User: A tyrosine juts from one of the target's helices, ringed by binder side chains. The target is a bacterial phage integrase N-terminal SAM-like domain-containing protein, and its partner is a helical minibinder.

Target: MYGKKLFEQVKDKIRVKHYSINTEKTYAHWIYHYVLFHNKKHPKDMGKPEIEAFLTSLAKQSMAATTQNQALNAIMFLYNDILGISMKEANRNHTERR

Starting binder: MSEEEKEKDRVFNEGIGVLLFILLWSIEEEAEENPDPELKKEAEELYKELDKILDEFSVEMTYEEVVDFFEKNKEVLEKVFKFLEKVN

A model of the two together, with the target as the first chain:
Amino acid sequence: MYGKKLFEQVKDKIRVKHYSINTEKTYAHWIYHYVLFHNKKHPKDMGKPEIEAFLTSLAKQSMAATTQNQALNAIMFLYNDILGISMKEANRNHTERR
Amino acid sequence: MSEEEKEKDRVFNEGIGVLLFILLWSIEEEAEENPDPELKKEAEELYKELDKILDEFSVEMTYEEVVDFFEKNKEVLEKVFKFLEKVN
């Protein structure tokens, strides 16, 4: 398999899986940067503190609340839809018991 | 290169980056969980190789630089794909 053909196969896997990543190009952006912010750590080993740290970094860059919500939605998509990982402490699932 | 062309490359590269992360995490899972000790060892070595080449990847690369990245590292990437297919 040649490097150019391998590159095309990566592109095809993007298209073949439910993909959502490319109709939501802003999601790929936020997922990529969230993961890099935490040094490629597997999302199974990350949770609410890591999400909050990343969102806080966006707020420190003066990003609008709507932009921060886009980032959160993309990160939730990573956990719930791409990886199928339950987020025990995700902000969207942060419904307090009484 | 225009700012519009740079943005299109960056957006495309971010998608590629996410796919490469997914490959890395899939290999990591096999290294942690595969019951066959030889496959587990293979996954551990592939993880190290893939993680190292991912440090060379940047969303700021041009299309030509991305193609060159895949050409330079094709042996590692082919081994990763073949491994993941075999353990599927």
């Amino acid at each position: 398999m040649y490097g150019k053909k391998l590159f095309e196969q990566v592109k095809d896997k993007i298209r073949v899986k439910h993909y959502s990543i490319n109709t939501e190009k802003t999601y790929a952006h936020w997922i990529y940067h969230y993961v890099l912010f935490h040094n490629k750590k597997h999302p199974k080993d990350m949770g609410k503190p890591e999400i909050e740290a990343f969102l806080t970094s966006l707020a420190k860059q003066s990003m609008a609340a709507t932009t921060q919500n886009q980032a959160l939605n993309a990160i939730m998509f990573l956990y719930n839809d791409i990886l199928g990982i339950s987020m025990k402490e995700a902000n969207r699932n942060h419904t307090e018991r009484r | 290169m225009s700012e519009e062309e740079k943005e299109k490359d960056r957006v495309f590269n971010e998608g590629i980056g996410v796919l490469l992360f997914i490959l890395l995490w899939s290999i990591e899972e096999e290294a942690e969980e595969n019951p066959d000790p030889e496959l587990k060892k293979e996954a551990e070595e592939l993880y190290k190789e893939l993680d190292k080449i991912l440090d060379e990847f940047s969303v700021e690369m041009t299309y030509e630089e991305v193609v060159d990245f895949f050409e330079k590292n094709k042996e590692v990437l082919e081994k990763v794909f073949k491994f993941l297919e075999k353990v599927n």

How do they meet?

Model: That is the target's Tyr32, and the binder's first helix lies across it. All structures and binding effects here are computed predictions, not measurements. Each round mutates the parent, the best binder so far; the residues I name as contact partners are the target's.

User: What is the expected effect of asparagine in place of Glu28 and tyrosine in place of Glu29?

Model: They are expected to diminish binding greatly. Both glutamates meet His42, Glu29 through a hydrogen bond. The variant has no reliable pose, so its contacts cannot explain the loss.

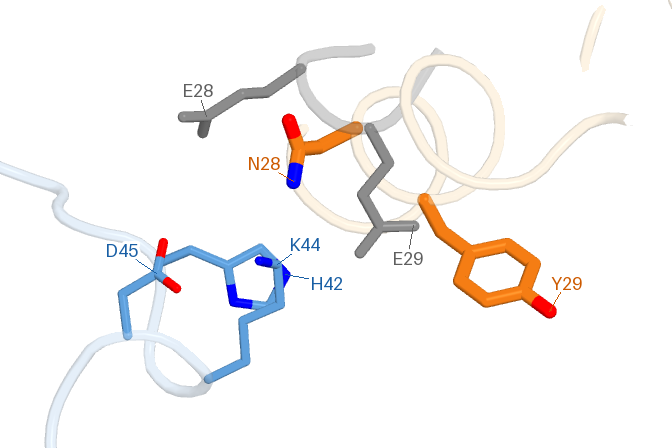
Asn28 and Tyr29 near target His42, Lys44 and Asp45, with old side chains gray, new ones orange and target residues blue. Throughout, dashed lines are the polar contacts of just the one model drawn; the description keeps to bonds found in a majority of the models.

User: Should phenylalanine in place of Trp25, with arginine in place of Lys74, bind worse than the parent?

Model: No, it is predicted to bind better and becomes the parent. Phe25 keeps Val35, His42 and Pro43, giving up Leu78, Leu83 and a hydrogen bond to the Lys40 backbone. Arg74, on the third helix, reaches Tyr2, where lysine had no lasting partner. Either mutation could be responsible.

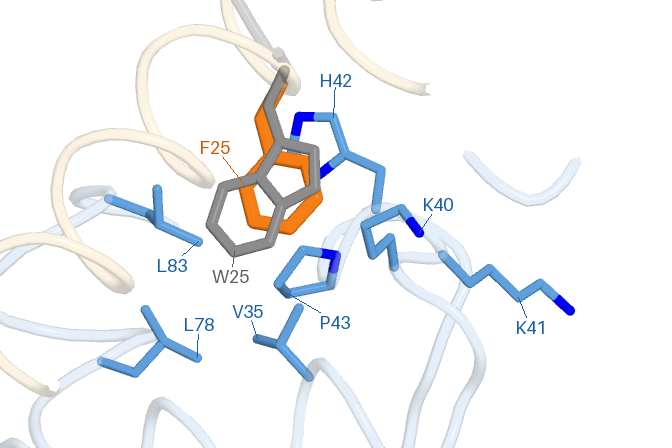
Phenylalanine in place of Trp25, beside target Val35, His42 and Pro43.

User: Is aspartate in place of Glu14, with leucine in place of Phe21, likely to gain or lose affinity?

Model: It is predicted to lose a great deal. The shorter Asp14 loses Tyr32 and the hydrogen bond to His29, and the binder shifts. Leu21 keeps phenylalanine's partners, so suspicion falls on position 14.

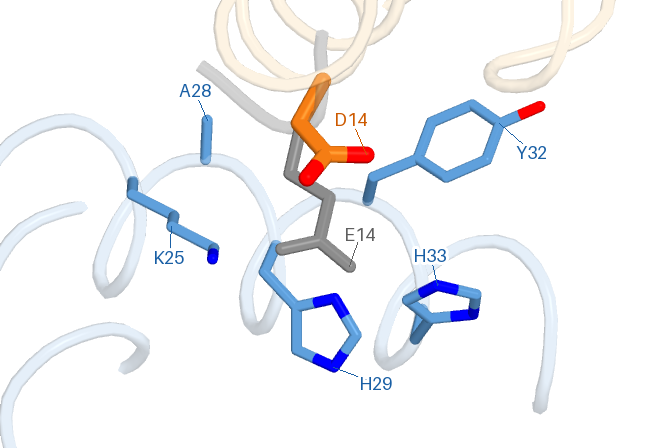
Aspartate in place of Glu14, near target Ala28, His29 and Tyr32.

User: With tyrosine in place of Glu14 and leucine in place of Phe81, is binding tightened or loosened?

Model: Tightened, by the look of the prediction, and both carry forward. Tyr14 retains Ala28, His29 and Tyr32, adds His33, and moves its hydrogen bond from His29 to His33. A ring with a hydroxyl plausibly suits this aromatic, polar patch. Leu81 also trades Leu6 for Val10 and Lys13, so credit is uncertain.

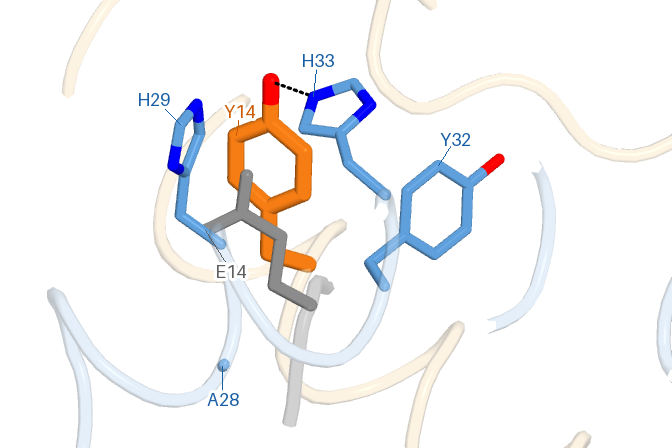
Tyrosine in place of Glu14, among target Ala28, His29, Tyr32 and His33.

User: What should methionine in place of Gly17 and leucine in place of Arg74 do?

Model: They are expected to diminish binding. Met17 rests on Tyr32, which glycine only grazes, and Leu74 adds Leu6 to Tyr2. But the binder's Tyr14 loses His33, perhaps because methionine crowds the area.

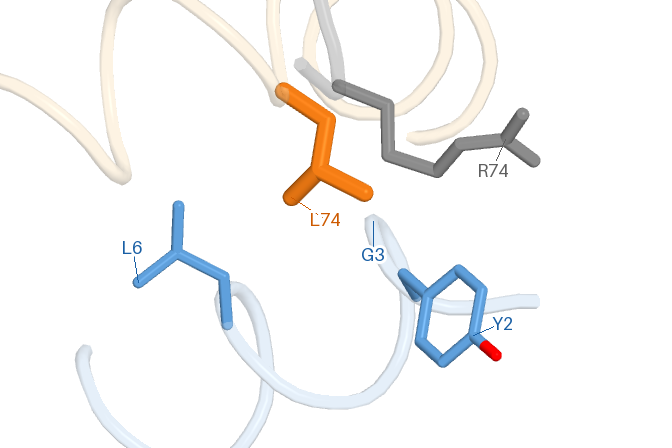
Leucine in place of Arg74, near target Tyr2, Gly3 and Leu6.

User: Would phenylalanine in place of Leu24, with methionine in place of Asn88, bind worse?

Model: No, about the same in the prediction, so the parent stays. Either side chain at 24 leans on Lys40. At the binder's tip, asparagine merely brushes Lys13, and methionine brushes Lys13 and Arg15.

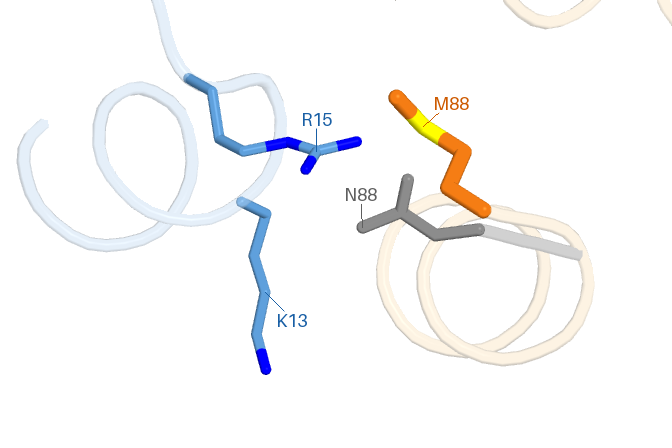
Methionine in place of Asn88, near target Lys13 and Arg15.

User: Assess phenylalanine in place of Val18 with methionine in place of Phe70.

Model: A large loss of affinity is predicted. Val18 nestles among Tyr19, Ala28, Ile31 and Tyr32; phenylalanine reaches Ile82 but leaves both tyrosines, suggesting a poor fit for the ring. Met70 keeps Leu6 but loses Gly3, which may also matter.

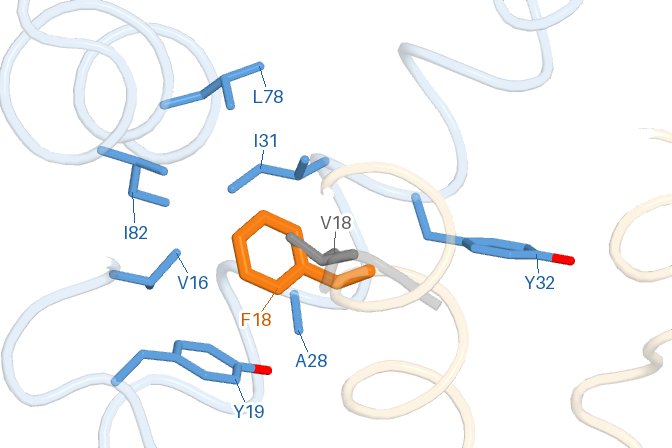
Phenylalanine in place of Val18, among target Tyr19, Ala28, Ile31, Tyr32 and Ile82.

User: Do leucine in place of Ile22 and isoleucine in place of Leu23 tighten or loosen binding?

Model: They tighten it in the model, giving a new parent. Both release Ile14: Leu22 gains Tyr19 alongside Val16 and Ile82, while Ile23 gains Leu6 alongside Val10. Size and hydrophobicity are unchanged, so branching probably improves the fit.

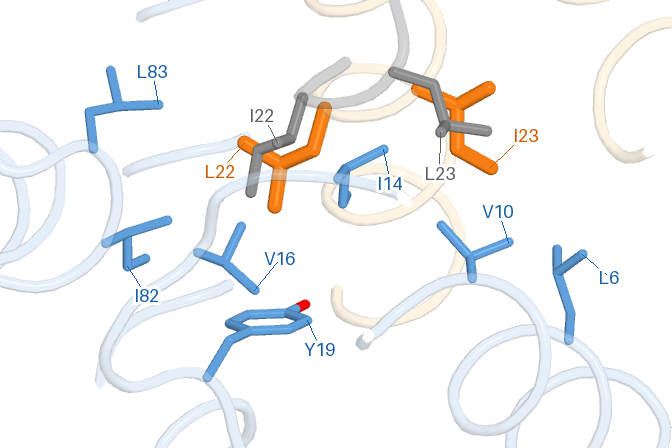
Leu22 and Ile23 against target Leu6, Val10, Ile14, Val16, Tyr19 and Ile82.

User: What is expected of phenylalanine in place of Leu24 with valine in place of Glu85?

Model: No real effect is expected, and the parent stays. Phe24 again meets Lys40, and Val85 touches Lys13 as glutamate does, suggesting that this contact needs no charge.

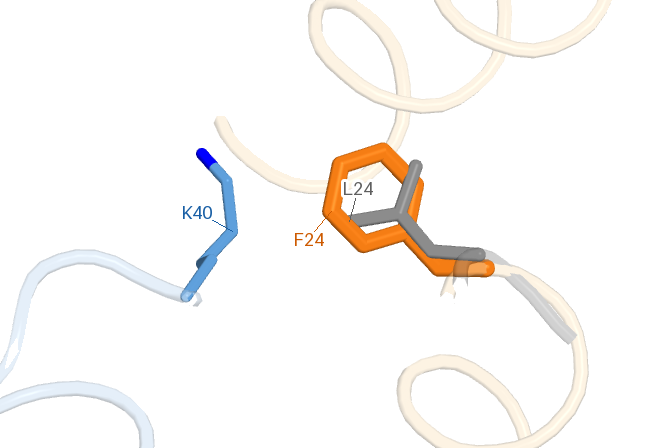
Phenylalanine in place of Leu24, beside target Lys40.

User: Should leucine in place of both Phe12 and Phe25 bind worse?

Model: Yes, far worse in the prediction. The parent's Phe12 touches Met1, and its Phe25 sits among Val35, Lys41, His42 and Pro43. No dependable pose emerges to show which ring is missed.

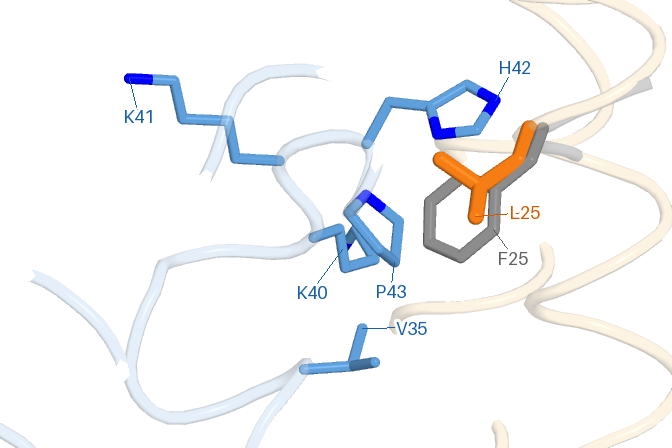
Leucine in place of Phe25, laid onto the parent's pose near target Val35, His42 and Pro43.

User: Does leucine in place of Phe25, with histidine in place of Leu81, gain or lose affinity?

Model: It is predicted to lose heavily, again without a trustworthy pose. Leu25 is common to both losses, which implicates it, though polar histidine may also be a poor substitute for Leu81 against Gln9 and Val10.

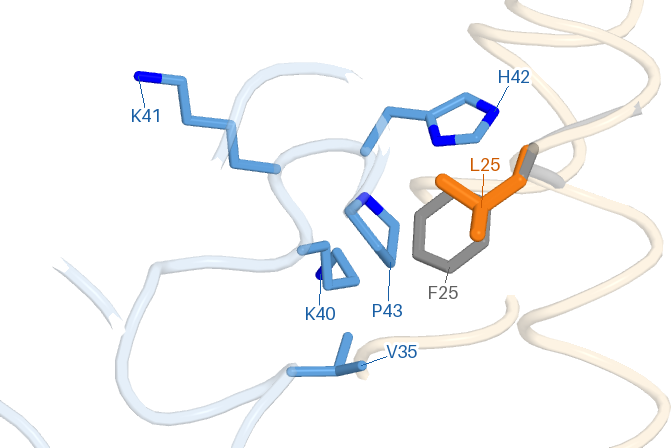
Leucine in place of Phe25, overlaid on the parent's pose beside target Val35, Lys41, His42 and Pro43.

User: With leucine in place of Phe21 and asparagine in place of Asp51, is binding tighter or looser?

Model: Seemingly neither, by the prediction, so the parent stands. Leu21 keeps Tyr32, Val35, Leu36 and Lys40. On the second helix, Asn51 turns a salt bridge with Lys40 into a hydrogen bond. Tolerance of Leu21 here points further toward Asp14 in the earlier loss.

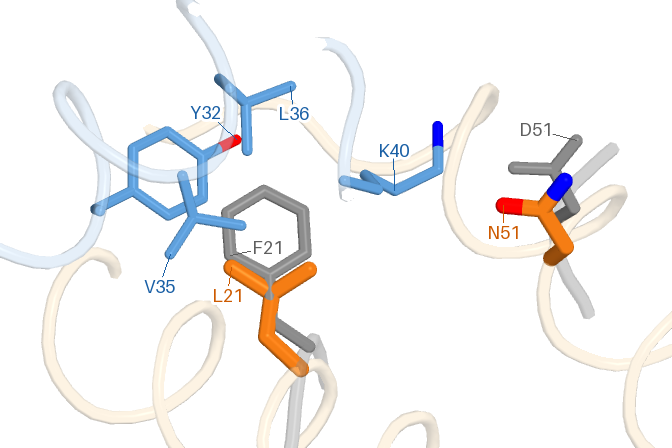
Leu21 and Asn51 near target Tyr32, Val35, Leu36 and Lys40.

User: What effect should leucine in place of Glu32 and glutamate in place of Leu84 have?

Model: They are expected to diminish binding. Leu32 cannot form the salt bridge to Lys44, and Glu84 abandons Lys13 and Ile14. The binder shifts and its Glu33 takes over the bridge, so lost hydrophobic packing may be the greater cost.

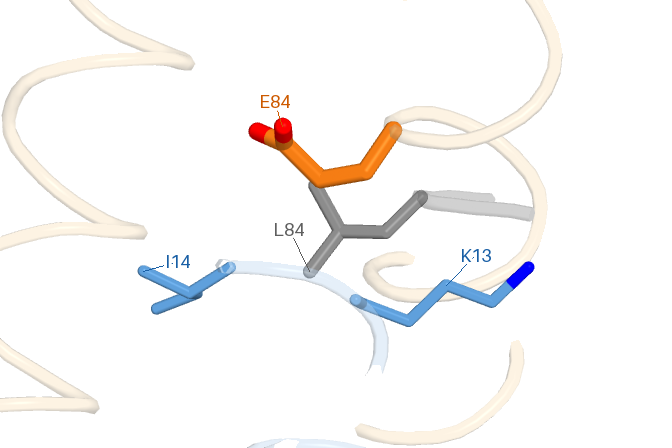
Glutamate in place of Leu84, near target Lys13 and Ile14.

User: Would arginine in place of Phe12, with methionine in place of Phe25, bind worse?

Model: Yes, it is predicted to be far worse. Arg12 loses Met1 and finds no stable partner. Met25 keeps Val35, His42 and Pro43 but loses Lys41; a flexible chain may fill this spot less well than a ring.

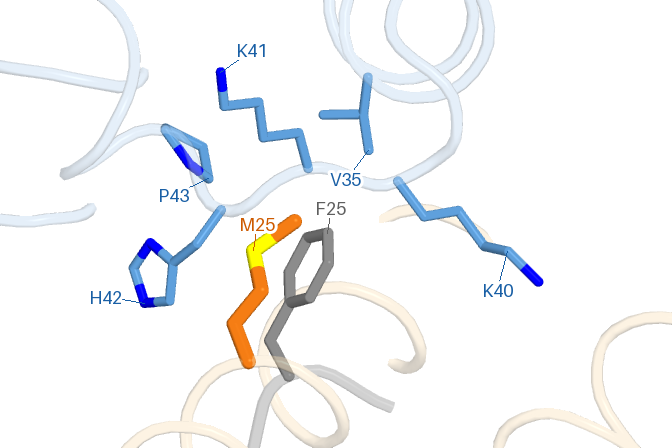
Methionine in place of Phe25, among target Val35, Lys41, His42 and Pro43.

User: Assess leucine in place of Phe21 with glycine in place of Phe25.

Model: A large loss of affinity is predicted, and the pose is unresolved. Since this parent tolerates Leu21, glycine is the likelier cause: it offers Val35, His42 and Pro43 no side chain, and tends to destabilize helices.

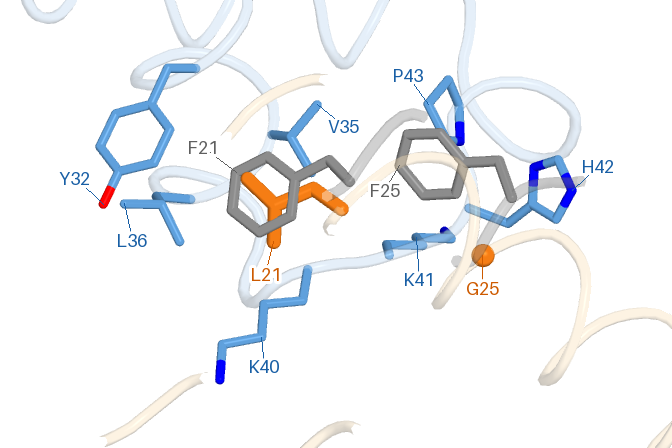
Leu21 and Gly25 near target Tyr32, Val35, Lys40, His42 and Pro43.

User: Do alanine in place of Gly15 and isoleucine in place of Val18 tighten or loosen binding?

Model: They loosen it, as modelled. Ala15 loses glycine's backbone hydrogen bond to Tyr19. Ile18 also loses Tyr19, while retaining Ala28, Ile31 and Tyr32. Room seems scarce here, though either enlargement could be responsible.

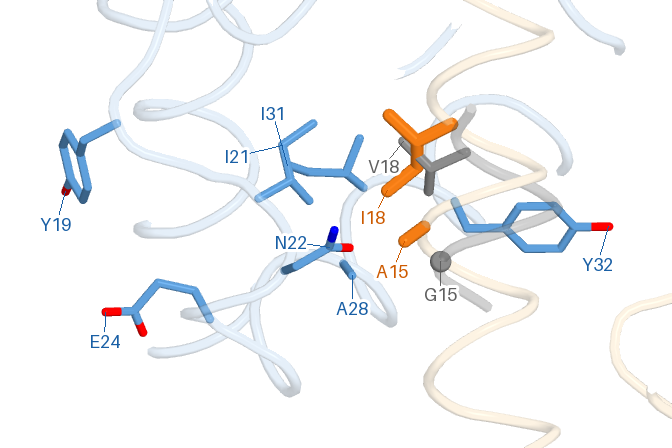
Ala15 and Ile18 near target Tyr19, Ala28, Ile31 and Tyr32.

User: What is expected of asparagine in place of Glu28 and glutamine in place of Glu85?

Model: Essentially no effect is expected. Asn28 removes a like charge near Asp45 but only skims His42, and Gln85 keeps Lys13. That suggests Tyr29 drove the first round's loss, although the parent differed.

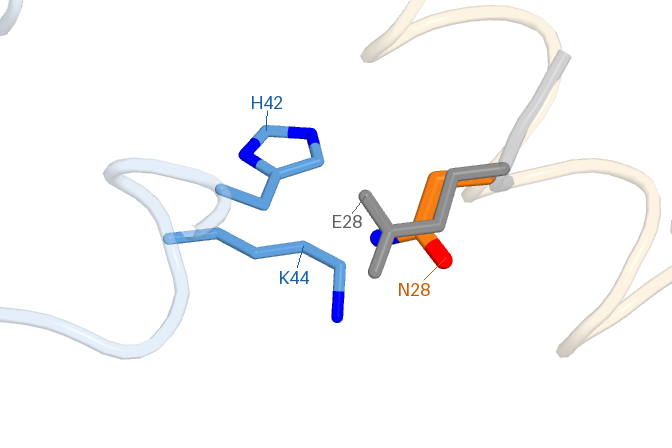
Asparagine in place of Glu28, near target His42 and Lys44.

User: Which design comes out best?

Model: The current parent, predicted to bind far better than the start, with a confidently modelled interface. It carries Tyr14, Leu22, Ile23, Phe25, Arg74 and Leu81, though Arg74 no longer holds Tyr2.

Final binder: MSEEEKEKDRVFNYGIGVLLFLILFSIEEEAEENPDPELKKEAEELYKELDKILDEFSVEMTYEEVVDFFEKNREVLEKVLKFLEKVN

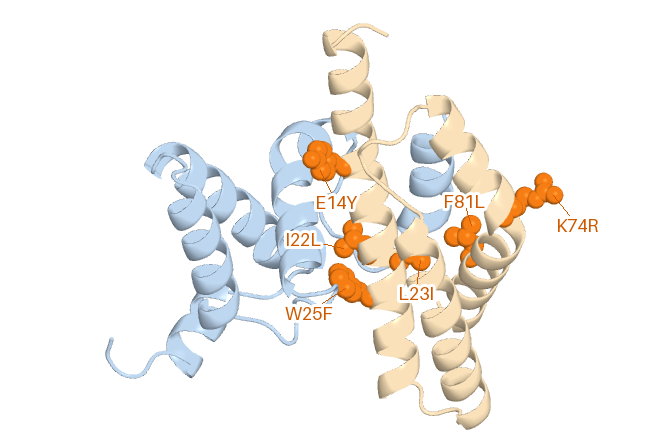
The final complex, target pale blue and binder pale orange, with side chains differing from the start as orange spheres.

User: What does this target want from a binder?

Model: The predictions favor a largely hydrophobic first helix, with phenylalanine at 25 against the target's Val35, His42 and Pro43, and tyrosine at 14 against its Tyr32 and His33. They favor small Gly15 and Val18 by the target's Tyr19, then Leu22 and Ile23 for close packing. Glu29's hydrogen bond and the leucines at 81 and 84 seem worth keeping, while binder positions 21, 24, 28, 51, 85 and 88 tolerate the changes tried.

They disfavor losing the ring at 25 or 12, shortening 14 to aspartate, adding bulk at 15, 17 or 18, and putting charge at 84. Because the mutations come in pairs, these individual preferences remain inferences.